Scientist: Which surface does this minibinder cover? Its target is the TFIIS N-terminal domain of Arabidopsis thaliana probable mediator of RNA polymerase II transcription subunit 26a.

Target sequence: DEVMRIRDILSNKDDEKDSVLLESLRKLESMSMSVDILKDTEIGKAVNGLRRHSSDKISKLAKTLFAEWKRLVDQW

Starting binder, our first incumbent: SMVEYAFRILRRVRRRMRVAERRARRGERGLRREAERINREVDEARDRLDRLPVVTDEEEAEIFQVVPELVVAAMRFERAVRASQ

Modelled complex:
């Protein structure tokens, strides 16, 4: 539910303020992620779109989250 | 790289499916049909990865999305096999 709300925010990245995007990414960082959630929400696609964002803070956190989620799947 | 990561996970999915299929009872049509679907999707994903000359951000996102889909499918198949015993 919360992950889906964040997914929708990040999917509208071109229309959202950087502060909102960053806050959303920090919320994701604090949440317990699972392979089921990654599959069901497609949050990985939304975060991937931010890895090349012009803001260093946003792109760096997006890269960190994406790498962490790859490790989570790899640990299966 | 994302491609190498995806191939590694897809190989693991196929390995886990092979083990689970050996444990599944012959004649369980639902389990057999599901295994065929999962194995076909793995093959399709591998074929797509083989054809990628350059990996764009969009392609990386699609690759990453298909990986957890197949992992969850394999997990559910393993669970279904255990429940059938």

Colleague: A largely helical face. Binder helix 3 crosses the target's hydrophobic Val35, Leu38, Phe66 and Trp69 and reaches its basic Lys45, Arg51 and Arg52, while helix 1 follows its end, from Lys70 to Trp76. All structures and binding effects here are computed, not measured.

Scientist: Is I9H+R16M+E60W an upgrade over the incumbent for binding?

Colleague: No, it's a large predicted downgrade. Binder Ile9 and Arg16 originally touch target Asp74 and Trp76, and binder Glu60 forms a salt bridge with target Arg51. The mutant can't be placed reliably, so its contacts are unknown.

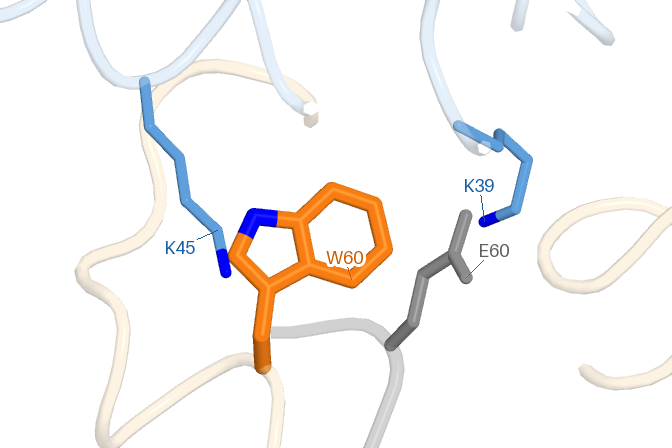
E60W near target Lys39 and Lys45, with the old binder overlaid on the new pose, the old side chain gray, the new orange and target residues blue. Each close-up shows one of several predicted models, with close polar atoms joined by dashes; the text goes by what most predictions agree on, which may be fewer bonds.

Scientist: Tell me whether I9V+R12W+E69Q leaves binding better or worse.

Colleague: Much worse, as modelled, with no dependable pose. Valine shortens a side chain touching target Asp74, and glutamine removes a negative charge near target Glu42. Tryptophan cannot keep binder Arg12's salt bridge to Asp74, a plausible cost that isn't isolated here.

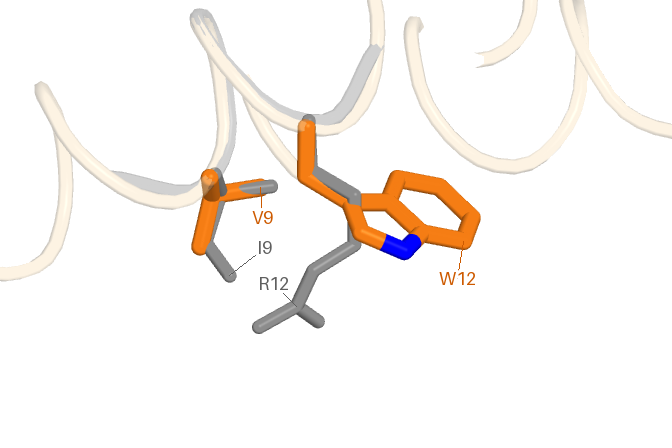
R12W and I9V, old binder overlaid on the new pose, with no target residue near enough to draw.

Scientist: Classify the effect of L52A+A74S+M75K on affinity: enhancing, neutral or detrimental?

Colleague: Strongly detrimental, by prediction. Binder Ser74 loses alanine's contact with target Trp76, though binder Lys75 still touches that residue and hydrogen-bonds to its backbone. Polar neighbours may suit the ring poorly. Binder loop position 52 has no steady target contact either way, but shortening it might loosen the fold.

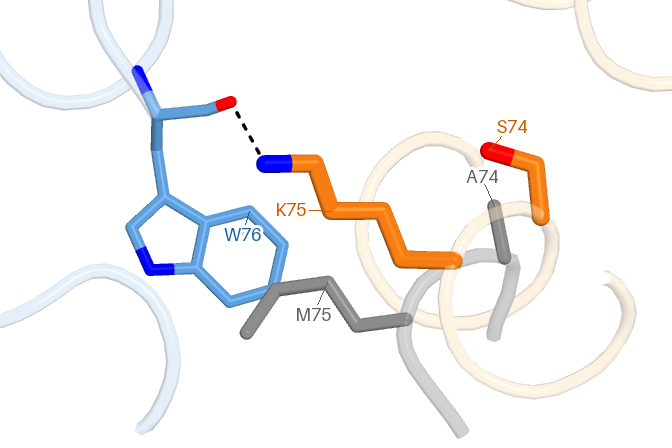
M75K and A74S beside target Trp76.

Scientist: Is F64D+Q65R+P68Q an upgrade?

Colleague: No, a steep computed downgrade, with no trustworthy placement. Binder Phe64 normally lies against target Gly44, Phe66, Trp69 and Lys70. Binder Gln65 hydrogen-bonds to target Lys39's backbone, and binder Pro68 rests on target Leu38 and Lys39. Putting aspartate into that aromatic patch is probably costly, though all three mutations could contribute.

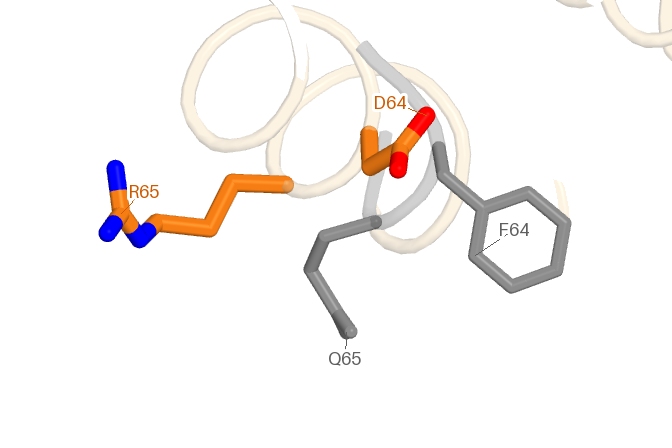
F64D and Q65R, old binder overlaid on the new pose, with no target residue in range.

Scientist: Does R16L leave binding better or worse?

Colleague: Neither; predicted binding is about equal, so we keep arginine. Leucine also leans on target Trp76, suggesting that this contact needs a hydrocarbon surface more than a charge.

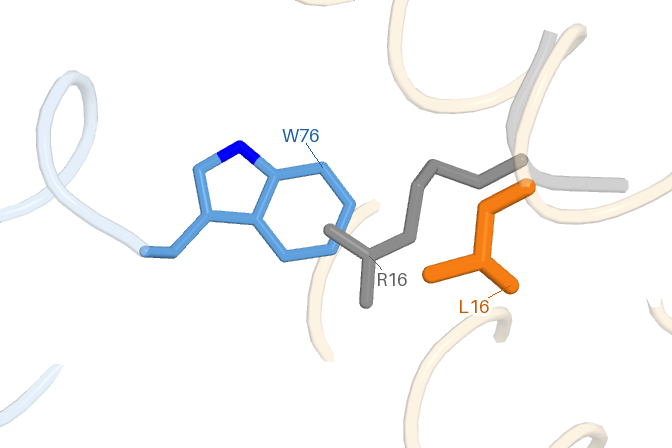
R16L beside target Trp76.

Scientist: How would you classify A61Q?

Colleague: Strongly detrimental to modelled affinity. Glutamine touches target Lys45 and Asn48, as alanine does, but binder Asp57 loses its backbone hydrogen bond to Asn48, and binder Arg12 its salt bridge to target Asp74. The extra bulk may shift the binder, disturbing even distant contacts.

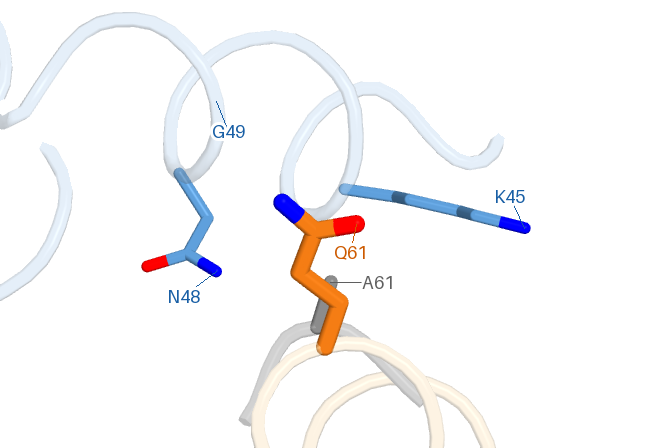
A61Q with target Lys45, Asn48 and Gly49.

Scientist: Is Y5A+A61G+V72A an upgrade?

Colleague: No, a large predicted downgrade, and the pose is uncertain. All three side chains shrink. Binder Tyr5 originally hydrogen-bonds to target Lys70's backbone and touches target Val73 and Asp74, while binder Val72 covers target Val35, Asp36 and Lys39. Together the mutations may remove too much contact surface.

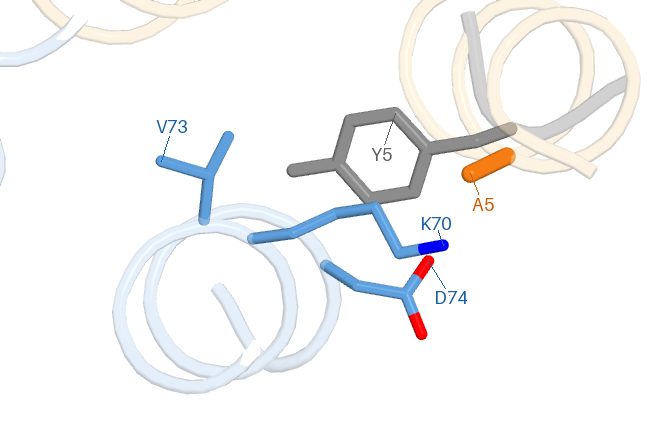
Y5A with target Lys70, Val73 and Asp74.

Scientist: Better or worse with D57F+F64Q+V71Y?

Colleague: Far worse in the prediction, with no convincing arrangement. Phenylalanine can't replace binder Asp57's salt bridge to target Arg52, glutamine removes binder Phe64's ring, and tyrosine might crowd target Val35 and Trp76. Their shares can't be separated.

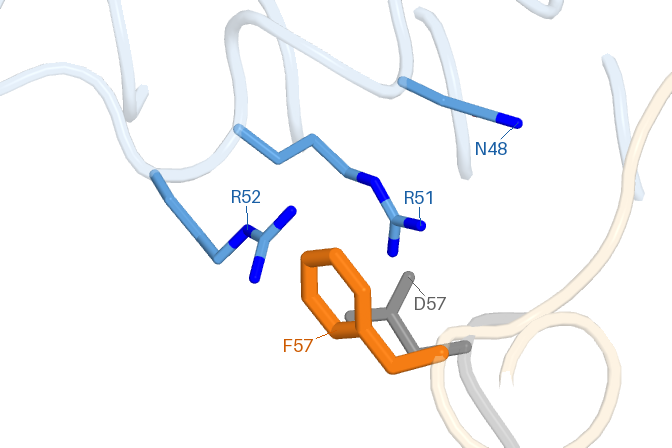
D57F with target Asn48, Arg51 and Arg52, old binder overlaid on the new pose.

Scientist: Is I9V alone enhancing, neutral or detrimental?

Colleague: Neutral, as computed. Its contact moves from target Asp74 to Val73. Binder Tyr5 loses its hydrogen bond to the target backbone while binder Arg12 gains one, perhaps an even trade. The starting design remains the incumbent.

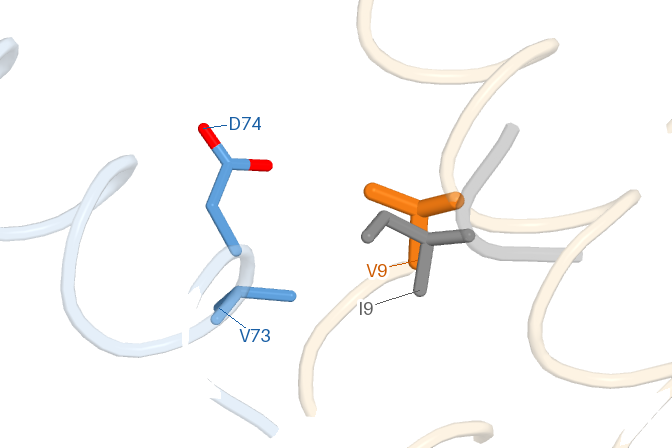
I9V with target Val73 and Asp74.

Scientist: Is A20L+E60T+A61G an upgrade?

Colleague: Yes, a slight predicted upgrade, and it becomes the incumbent. Binder position 60 trades its salt bridge with target Arg51 for contact with target Phe66. Binder Gly61 only grazes target Lys45 and Asn48, and binder Phe64 now reaches target Val73. Smaller side chains may let helix 3 settle better, but binder Leu20 could also contribute, despite lacking steady target contact.

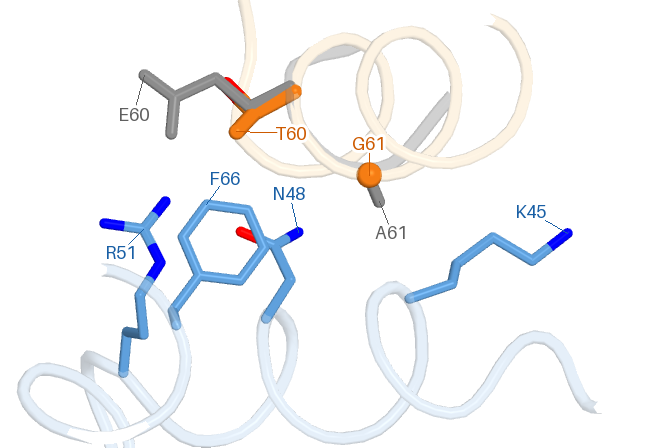
E60T and A61G with target Lys45, Asn48, Arg51 and Phe66.

Scientist: Tell me whether Y5D+D57N+E62Y binds better or worse than this incumbent.

Colleague: Much worse, by prediction, and its placement is unresolved. The mutant removes the charges pairing binder Asp57 and Glu62 with target Arg52 and Lys45. It also replaces binder Tyr5 with an acid that target Asp74 might repel.

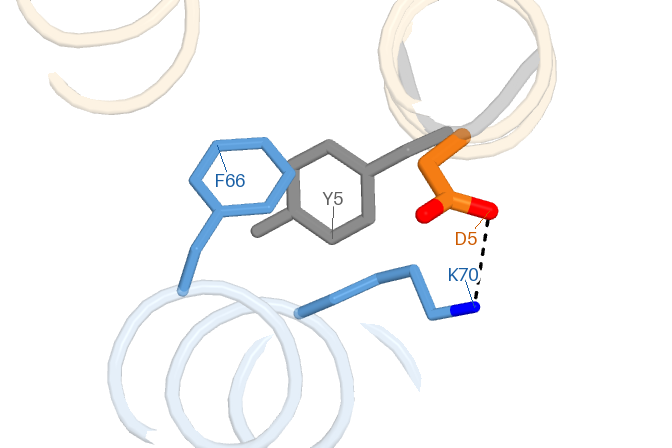
Y5D with target Phe66 and Lys70, old binder overlaid on the new pose.

Scientist: Classify Y5D+R8N+V71I.

Colleague: Strongly detrimental to expected affinity, again without a reliable pose. Binder Tyr5's ring goes, as does the charge linking binder Arg8 to target Asp74, while isoleucine adds bulk to helix 3. Every mutant so far lacking Tyr5 fares badly, though none changes it alone.

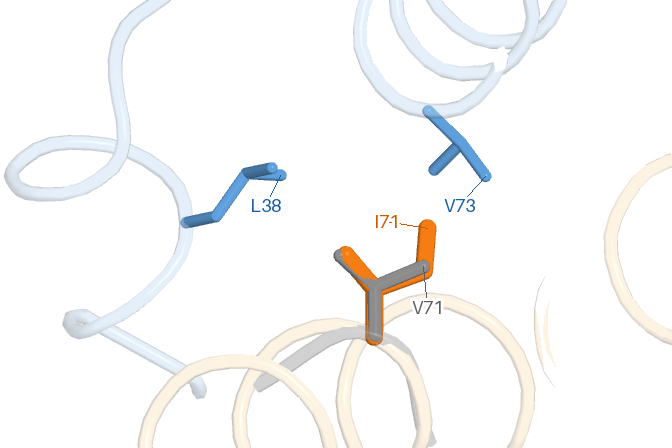
V71I with target Leu38 and Val73, old binder overlaid on the new pose.

Scientist: Is T60G an upgrade?

Colleague: No, it's a predicted sideways move, so threonine stays. Glycine gives up target Phe66 and just brushes target Asn48, while binder Met2 regains contact with Phe66. Threonine's own packing therefore looks dispensable.

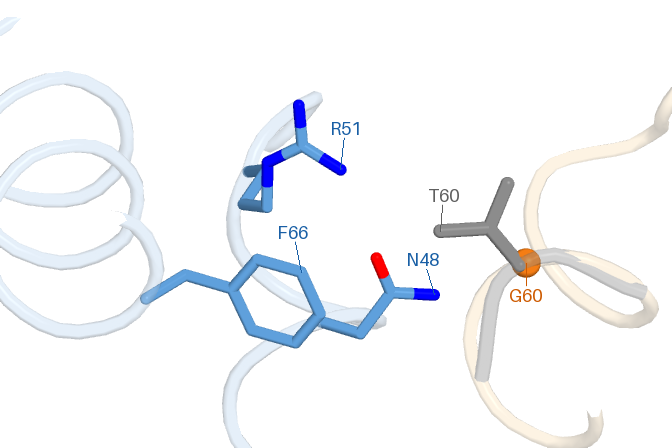
T60G with target Asn48, Arg51 and Phe66.

Scientist: Does D43R leave binding better or worse?

Colleague: Better, as modelled, and it's carried forward. The aspartate, on binder helix 2, has no steady target contact, whereas arginine lies against target Trp76. Binder Val42 joins it there, and binder Arg46 gains hydrogen bonds to the backbone of target Val73 and Asp74. Engaging helix 2 apparently outweighs helix 1's lost contacts with target Lys70.

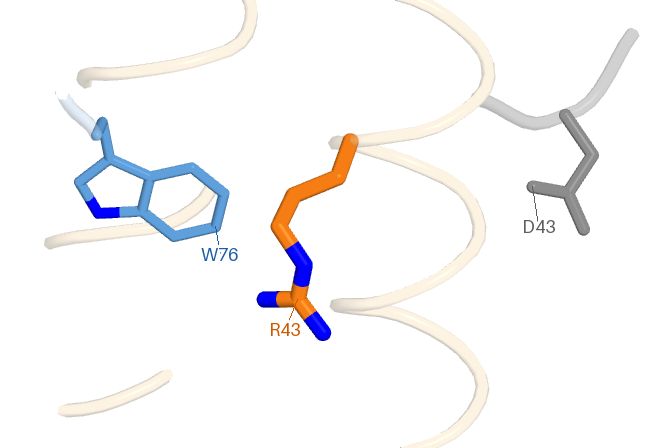
D43R beside target Trp76, old binder overlaid on the new pose.

Scientist: Is R46I+P68V+A74G enhancing, neutral or detrimental?

Colleague: Enhancing, by prediction, making it the incumbent. Binder Ile46 loses arginine's hydrogen bonds, binder Val42 and Arg43 leave target Trp76, and binder Gly74 hardly reaches it. In return, binder Tyr5 and Arg8 recover their bonds to target Lys70 and Asp74. Binder Val68 keeps proline's contacts with target Leu38 and Lys39, and has the backbone NH that proline lacks, which may steady helix 3. The contacts alone don't explain the gain, and no single mutation can be credited.

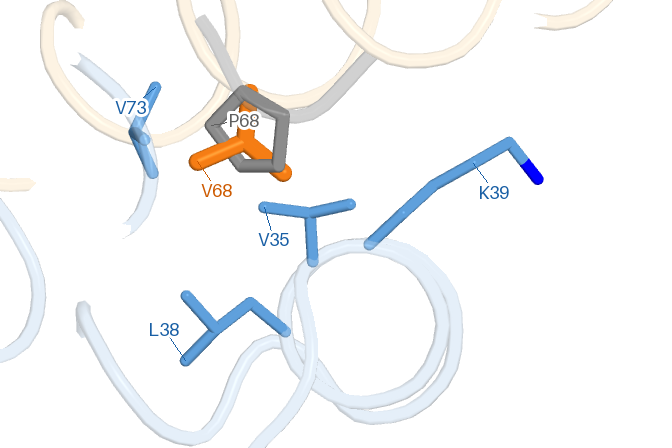
P68V with target Val35, Leu38, Lys39 and Val73.

Scientist: Is V13I+E62R+V72A an upgrade?

Colleague: No, a computed sideways move, so it isn't kept. Binder position 13 loses target Trp76, position 62 its salt bridge to target Lys45, and position 72 its contact with target Val35. Helix 1 also sheds bonds, but helix 2 may compensate: binder Val42 and Arg43 return to Trp76, and binder Asp50 pairs with target Lys70.

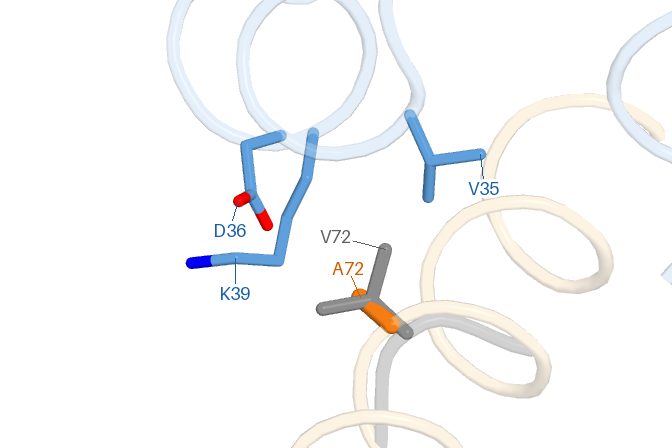
V72A with target Val35, Asp36 and Lys39.

Scientist: Which design is best overall?

Colleague: The one carrying A20L+D43R+R46I+E60T+A61G+P68V+A74G, predicted to bind far better than the start, with a confidently modelled interface.

Its sequence: SMVEYAFRILRRVRRRMRVLERRARRGERGLRREAERINREVREAIDRLDRLPVVTDEETGEIFQVVVELVVAGMRFERAVRASQ

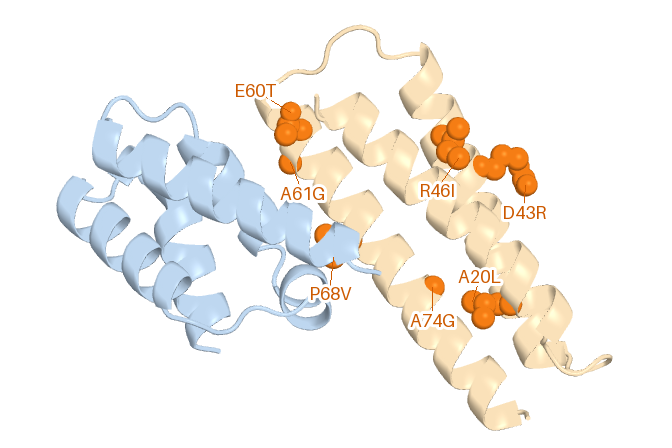
The final complex, target pale blue and binder pale orange, with side chains that differ from the start as orange spheres.

Scientist: So what does this target want from a binder?

Colleague: The predictions favor a hydrophobic centre: aromatic binder Phe64 against target Phe66 and Trp69, with binder Val68, Val71, Val72 and Met75 covering target Val35, Leu38, Val73 and Trp76. Binder position 16 can meet Trp76 with either arginine or leucine.

Around that, they favor complementary polar groups. Binder Tyr5 and Gln65 hydrogen-bond to the target backbone, binder Arg8 and Arg12 pair with target Asp74, and binder Asp57 and Glu62 pair with target Arg52 and Lys45, though the Glu62 bridge appears negotiable.

They also favor keeping binder position 61 small, since glutamine alone is very costly there. Polar replacements for binder Phe64, and removing binder Tyr5, Arg12 or Asp57, look best avoided too, although that evidence comes only from combined mutations.